Designing a minibinder against UPF0292 protein Metho_2203

The target is UPF0292 protein Metho_2203, from Methanomethylovorans.

Target sequence: MSKNFNTHRISGQDIILKAPMFVYRKRLELMEELLEELLCFSSEGNMILVEGKRDRASLEKLGIKGKIELVTYYPLTDICEKIAATGKEVVILTDWDRRGAILEKKIAGHLEHYGVKIKHQLRERVLSLVQKDIKDVESLYTHIQRLKQIADPGYNYNNTDDNVFI

Starting binder: MTEEEKEELRKVLEQIIESAESYREQGLSNDEIADLLEDEFSDGDNYVQLFVAYAIYLALETGSFSEEIIRQAFDEFLEYED

Co-folded model of the target and the binder:
Amino acid sequence: MSKNFNTHRISGQDIILKAPMFVYRKRLELMEELLEELLCFSSEGNMILVEGKRDRASLEKLGIKGKIELVTYYPLTDICEKIAATGKEVVILTDWDRRGAILEKKIAGHLEHYGVKIKHQLRERVLSLVQKDIKDVESLYTHIQRLKQIADPGYNYNNTDDNVFI
Amino acid sequence: MTEEEKEELRKVLEQIIESAESYREQGLSNDEIADLLEDEFSDGDNYVQLFVAYAIYLALETGSFSEEIIRQAFDEFLEYED
């Protein structure tokens, strides 16, 4: 006796969904709202802290091109002084595995010592949408593209096929 | 999910059960109940909105916003998100 699976065809491949399509569409809606919040946060001159260059590249592909600082490039005291001098807020987007959570707390403690305001809720919103599926910002762009393909089977980066449904 | 998020979700679960019972007593259709529940929690945290969406889905698929179905949705949602 076999379990019934939701099978969905995307880009010529069969995909087995873990939940109904409606849930994936809601998750995409919430992801798009989150991306808009990150873009607004960045466009106001606030800083996003990530671990590495691939994390930054992922955010840049999503259109987030403001101040993204790599926590491995400078001593934390230098980063904290730089941020404190701006009077701007910070979101800490280190990996959300155990090591990355420890790193987040360490960075947060240093920033708080310098009086920097940290947007903890923004990190929490990111985690709430993605932490079961990916472990870092590096994967975020690809994950969102995957959600878009699941939620809209006709979604395609190429605009040369206007008749295709999938 | 953190334990704090799960505890908040447990509070939401009880709120949904109470609201759905009230709406059923008022004679509202399942579609009307779904719309009201979605609106009621539309400004909640992401886990809250995702759980509410799943609970509505399951209730519409089974045809019932009963306490039993809503609690089943909660248990299934927690397994999915863990």
């Amino acid at each position: 006796m076999s379990k019934n699976f939701n099978t969905h065809r995307i880009s010529g491949q069969d995909i087995i969904l873990k939940a109904p399509m409606f849930v994936y569409r809601k998750r995409l809606e919430l992801m798009e709202e989150l991306l808009e919040e990150l873009l607004c946060f960045s466009s106001e001159g606030n800083m996003i802290l990530v671990e590495g260059k691939r994390d930054r590249a992922s955010l840049e592909k999503l259109g987030i091109k403001g101040k993204i600082e790599l926590v491995t490039y400078y001593p934390l005291t230098d980063i904290c002084e730089k941020i404190a001098a701006t009077g701007k807020e910070v979101v800490i987007l280190t990996d959300w595995d155990r090591r990355g959570a420890i790193l987040e707390k360490k960075i947060a403690g240093h920033l708080e010592h310098y009086g920097v305001k940290i947007k903890h809720q923004l990190r929490e919103r990111v985690l709430s949408l993605v932490q079961k599926d990916i472990k870092d910002v590096e994967s975020l762009y690809t994950h969102i593209q995957r959600l878009k393909q699941i939620a809209d089977p006709g979604y395609n980066y190429n605009n040369t096929d206007d008749n295709v449904f999938i | 999910m953190t334990e704090e998020e799960k505890e908040e979700l447990r509070k939401v679960l009880e709120q949904i059960i109470e609201s759905a019972e009230s709406y059923r007593e008022q004679g509202l259709s399942n579609d009307e109940i779904a719309d009201l529940l979605e609106d009621e929690f539309s400004d909640g945290d992401n886990y809250v909105q995702l759980f509410v969406a799943y609970a509505i889905y399951l209730a519409l698929e089974t045809g019932s916003f009963s306490e039993e179905i809503i609690r089943q949705a909660f248990d299934e949602f927690l397994e999915y998100e863990d």

Every structure and binding outcome below is computed, not measured.

1. What does Glu81Met do in the binder's fourth helix? Prediction: It is expected to reduce affinity. Glu81 forms a salt bridge with target Arg27, which uncharged methionine cannot make, and the model finds no reliable placement for this candidate. The starting design remains the current lead.

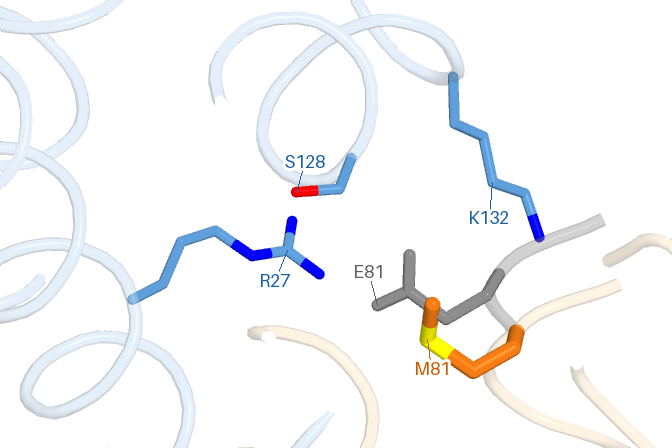
Glu81Met near target Arg27, Ser128 and Lys132, with the old side chain gray, the new one orange and target residues blue, as in all the close-ups. In every panel, a dashed line is a polar contact in that particular model; the text follows the consensus of the predictions, so the two can differ.

2. How does Glu81Gln fare at the same position? Prediction: Binding is predicted to weaken. Glutamine has nearly the shape of glutamate but lacks its charge, and the binding mode again becomes uncertain. This suggests that target Arg27 needs more than a polar partner.

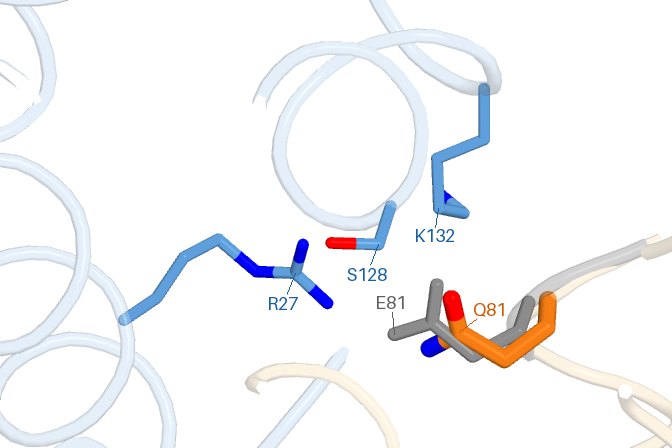
Glu81Gln laid onto the earlier pose, beside target Arg27, Ser128 and Lys132.

3. What about Tyr47Asn + Ala53Met in the third helix? Prediction: This candidate is less likely to bind, by the model. In the current lead, Tyr47 rests against target Ser128, and Ala53 against target Phe22 and Lys26. The pair removes an aromatic ring and adds bulk at a close contact. No dependable complex emerges, and either mutation could be responsible.

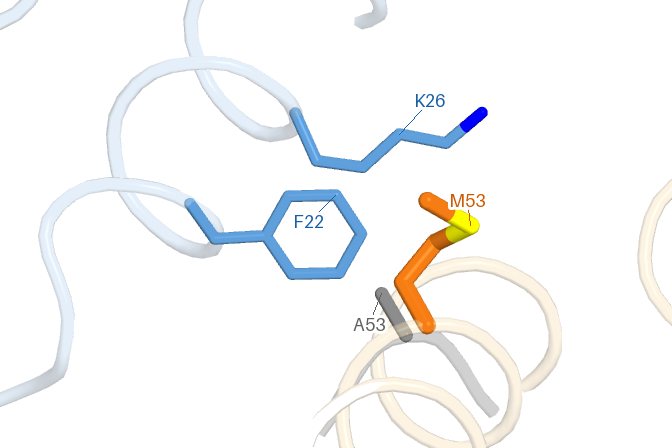
The Ala53Met mutation with target Phe22 and Lys26.

4. Does Glu5Asp, in the first helix, make a difference? Prediction: It is expected to enhance affinity. Neither side chain keeps steady contact with the target, so local contacts do not explain the result. Elsewhere, binder Tyr47 gains a hydrogen bond to target Gln131, and binder Tyr57 meets target Phe5. This candidate becomes the current lead.

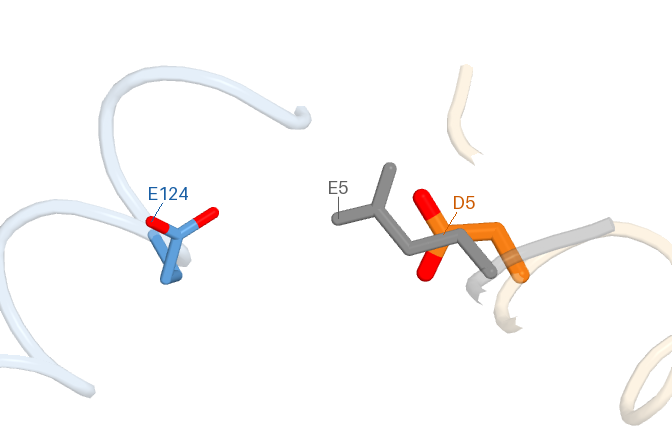
Glu5Asp, shown with target Glu124.

5. What happens with Asn46Tyr in the third helix? Prediction: The mutation is predicted to be neutral. Asn46 touches target Leu30 and Leu129 and hydrogen-bonds to target Ser128 and the Arg125 backbone. Tyrosine keeps the leucine contacts, leans on Ser128 and hydrogen-bonds to target Arg27 instead. As the binder shifts, its Tyr80 gains target Pro20, its Tyr54 loses that proline, and its Tyr47 lets go of target Ser128 and Gln131. Gains and losses seem to cancel, and Asn46 stays.

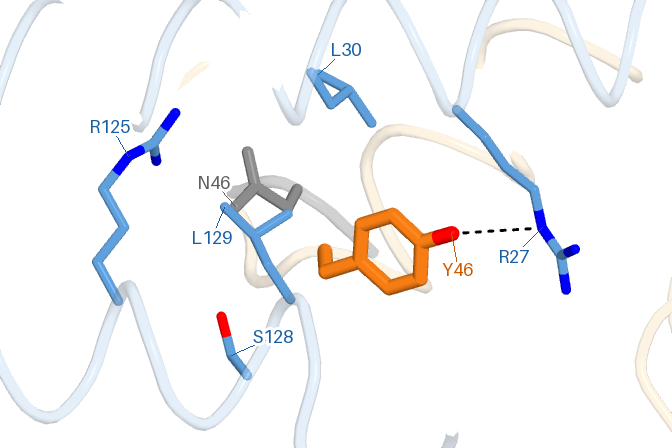
Asn46Tyr among target Arg27, Leu30, Arg125, Ser128 and Leu129.

6. And Asn46Asp? Prediction: Predicted affinity is lower. Aspartate keeps the leucine contacts and forms a salt bridge with target Arg125, but asparagine's hydrogen bonds disappear, and binder Tyr80 loses target Lys132. Holding a charge beside two leucines may cost more than the salt bridge returns.

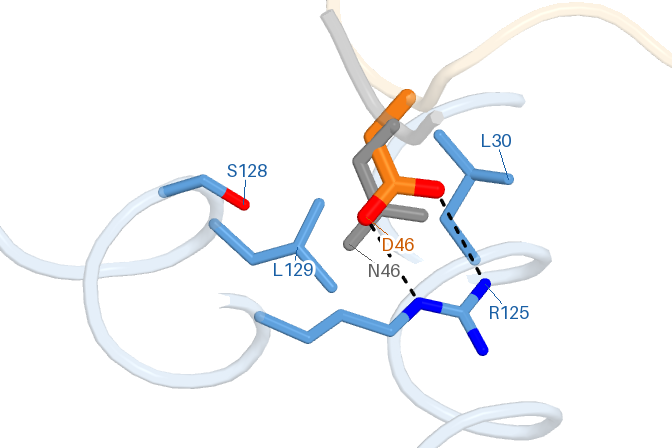
Asn46Asp with target Leu30, Arg125, Ser128 and Leu129.

7. How does the third helix respond to Leu50Glu? Prediction: Binding is predicted to weaken sharply. Leu50 nestles against target Lys26, Arg27 and Leu30. With glutamate, the binder adopts a different pose, pairing the new charge with target Arg25. Although the original site has basic residues, it probably presents their hydrocarbon stems, which suit leucine.

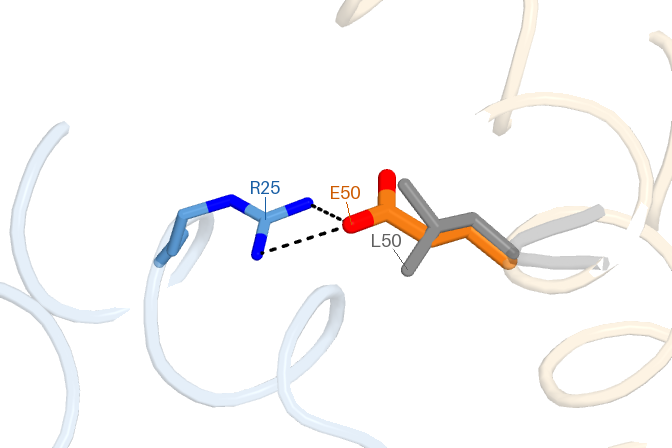
Leu50Glu near target Arg25, with the old binder laid onto the new pose.

8. What does Glu81Asp do? Prediction: It is expected to reduce affinity greatly. The model can no longer place the binder with confidence. Aspartate keeps the charge but is one carbon shorter, so the salt bridge to target Arg27 likely depends on reach as well.

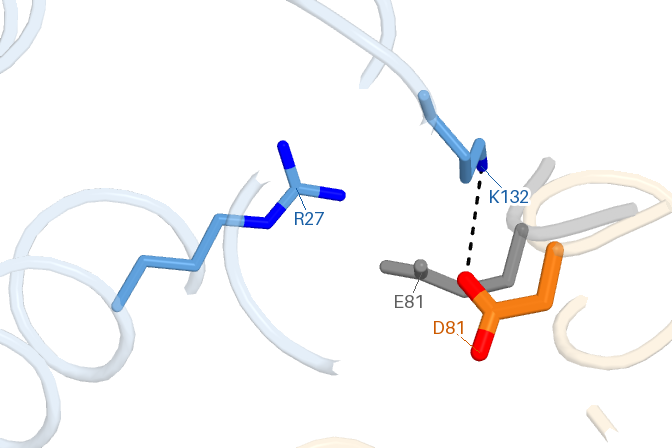
Glu81Asp beside target Arg27 and Lys132.

9. What is the effect of Leu50Ala? Prediction: This candidate is far less likely to bind, by the model. No settled binding mode is found. Alanine is nonpolar, but its methyl group is presumably too small to fill leucine's place among target Lys26, Arg27 and Leu30.

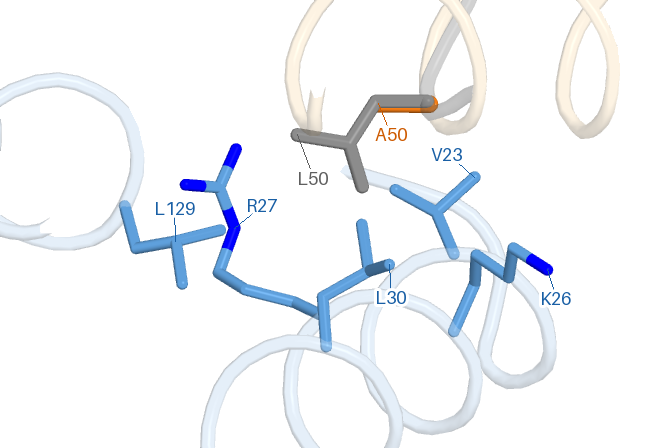
Leu50Ala laid onto the earlier pose, amid target Val23, Lys26, Arg27, Leu30 and Leu129.

10. How does Gln49Asn, in the third helix, compare? Prediction: The mutation is predicted to be deleterious. Gln49 lies against target Lys26 and Leu30 and hydrogen-bonds to the lysine. Asparagine retains only Leu30, apparently because it is too short. Binder Tyr57 also loses target Phe5, and binder Glu76 loses its salt bridge to target Lys3.

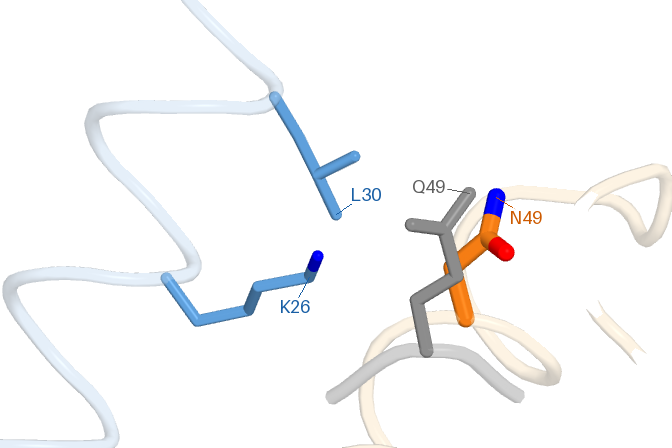
Gln49Asn with target Lys26 and Leu30.

11. What does Glu81Gln do now that the binder carries Asp5? Prediction: Predicted affinity is again lower. The salt bridge to target Arg27 is gone, and glutamine only grazes target Lys132. The binder shifts and gains contacts with target Phe22, Lys132 and Asp133, which do not seem to compensate. Meanwhile its Tyr47, Leu50 and Tyr54 lose target Gln131, Lys26 and Pro20, respectively.

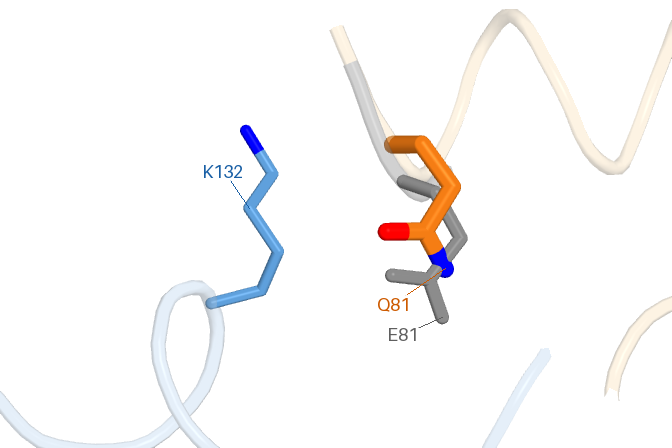
Glu81Gln near target Lys132, with the old binder laid onto the new pose.

12. What comes of Asn46Val + Ala53Leu? Prediction: The pair is predicted to strengthen binding. Valine gives up asparagine's hydrogen bonds and sits against target Ser128 and Leu129, while leucine touches target Phe22 and Lys26, as alanine did. Added nonpolar surface may outweigh the loss of contacts from binder Gln49, Tyr54 and Glu76 to target Leu30, Val23 and Lys3, respectively. Neither mutation can be credited alone, and both enter the current lead.

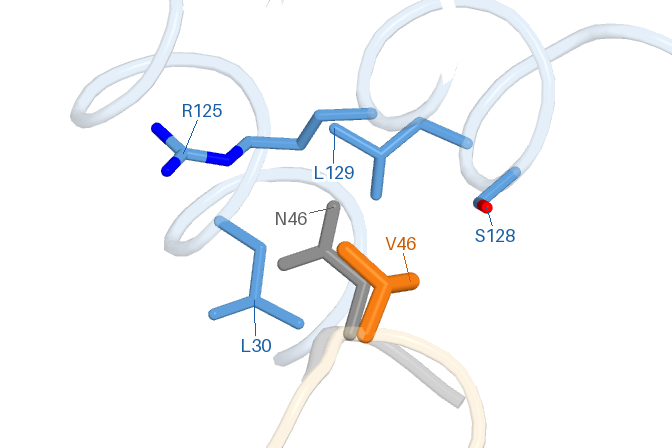
The Asn46Val mutation with target Leu30, Arg125, Ser128 and Leu129.

13. How does Val46Asp fare? Prediction: Predicted affinity is much lower. Aspartate again bridges to target Arg125 while lying against target Leu30 and Leu129, and binder Tyr47 loses its hydrogen bond to target Gln131. Together with Asn46Asp, this suggests that the largely nonpolar patch is a poor home for a negative charge.

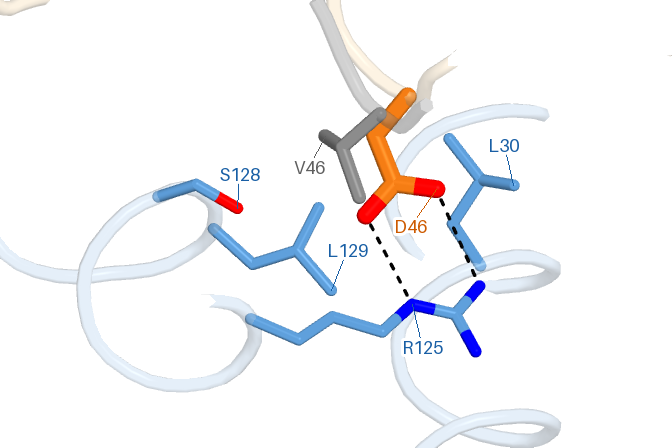
Val46Asp among target Leu30, Arg125, Ser128 and Leu129.

14. What about Leu50Lys? Prediction: It is expected to reduce affinity severely. Leucine's neighbors in the current lead are target Lys26 and Arg27, which would likely repel another positive charge, and the modelled complex becomes unreliable. Neither charge nor a small side chain has substituted for leucine.

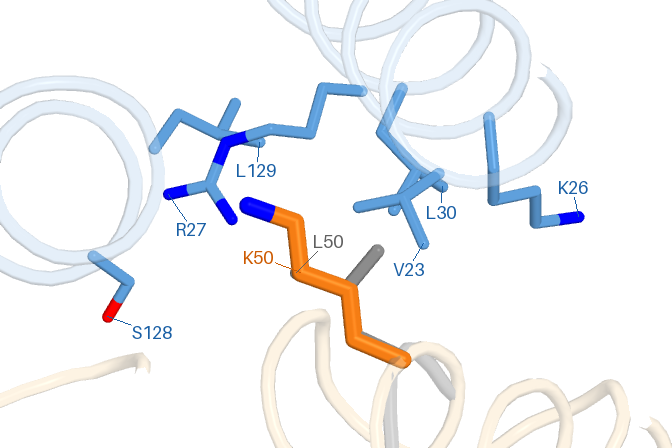
Leu50Lys laid onto the earlier pose, near target Val23, Lys26, Arg27, Leu30, Ser128 and Leu129.

15. What follows from Tyr57Gly in the third helix? Prediction: The mutation is predicted to be beneficial. Tyr57 lies against target Pro20 and Phe22, which glycine hardly brushes. However, binder Tyr54, a turn away, gains target Phe5, Ala19 and Val23. Glycine usually costs helix stability, but removing the ring may let its neighbor settle in more closely. Gly57 joins the current lead.

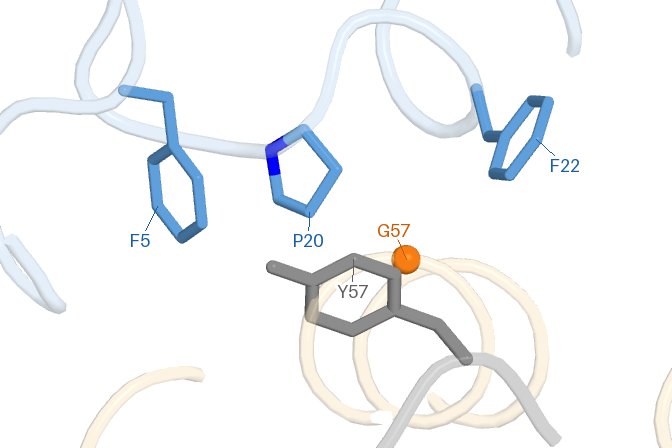
Tyr57Gly with target Phe5, Pro20 and Phe22.

16. Does Met1Arg, in the loop at the binder's N-terminus, matter? Prediction: Binding is predicted to weaken substantially. Both side chains only skim target Gln131, so the direct contact does little to explain so large an effect. Elsewhere, hydrogen bonds disappear between binder Tyr47 and target Gln131, and between binder Tyr80 and target Tyr24.

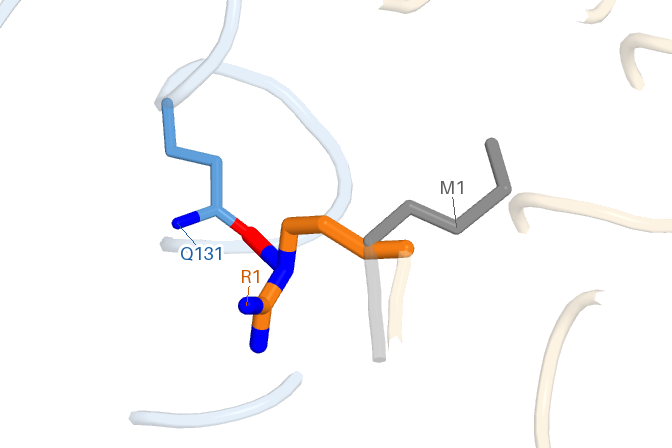
Met1Arg beside target Gln131.

17. How does the fourth helix take Tyr80His? Prediction: By the model, this candidate is much less likely to bind. Tyr80 fits against target Lys18, Ala19 and Lys132 and hydrogen-bonds to target Tyr24. With histidine, the binder's position becomes uncertain. The smaller, more polar ring probably cannot span the same site.

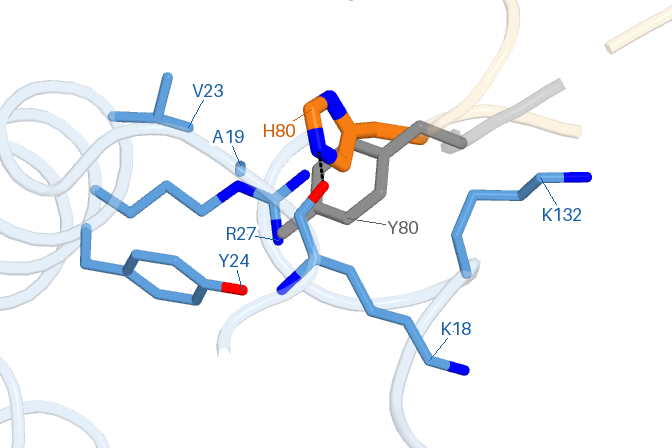
Tyr80His among target Lys18, Ala19, Val23, Tyr24, Arg27 and Lys132.

18. What does Leu53Ala, a return to the starting residue, do? Prediction: It is expected to enhance affinity. Alanine keeps target Phe22 and Lys26 and adds target Val23, suggesting a closer approach. Binder Leu50 takes up target Leu30 as Val46 releases it. Binder Glu38 gains target Phe22 as Leu60 loses it, though this brings Glu38 near the like charge of target Glu29. Leucine at 53 thus appears unnecessary, at least alongside Gly57, and Ala53 is kept.

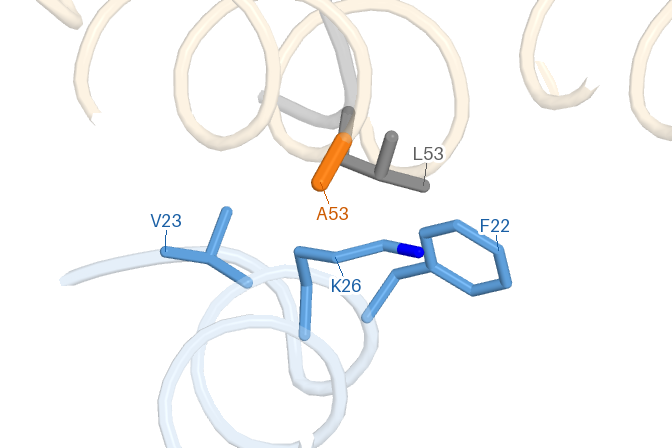
Leu53Ala with target Phe22, Val23 and Lys26.

This last candidate is the best overall. It carries Glu5Asp + Asn46Val + Tyr57Gly, its interface is modelled with confidence, and its predicted affinity is far higher than the starting design's.

Final binder: MTEEDKEELRKVLEQIIESAESYREQGLSNDEIADLLEDEFSDGDVYVQLFVAYAIGLALETGSFSEEIIRQAFDEFLEYED

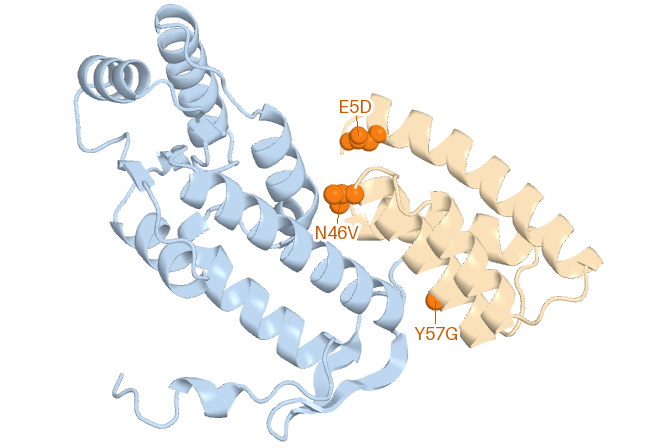
The final complex, with the target pale blue, the binder pale orange and side chains that differ from the start as orange spheres.

For this target, the predictions favor a largely nonpolar face on the binder's third helix. Position 50 needs leucine's greasy bulk against target Lys26, Arg27 and Leu30. Position 46 does best uncharged, with valine against target Ser128 and Leu129 in the best design. Small residues suit 53 and 57, apparently leaving room for binder Tyr54 to cover target Phe5, Ala19, Pro20 and Val23. Glutamine is preferred to asparagine at 49, and binder Tyr47 hydrogen-bonds to target Gln131.

On the fourth helix, the model favors tyrosine at 80, against target Lys18, Ala19 and Lys132, and glutamate at 81, with both the charge and the length to meet target Arg27. Binder Glu38 and Glu76 add salt bridges to target Lys26 and Lys3, though neither position was varied. Aspartate at binder position 5 is favored for no clear structural reason.

The predictions argue against charge or alanine at 50, aspartate at 46, histidine at 80, arginine at 1, and shortening or neutralizing Glu81. A new salt bridge is not enough in itself: on this basic target surface, the model still prefers uncharged side chains where the binder meets the leucines.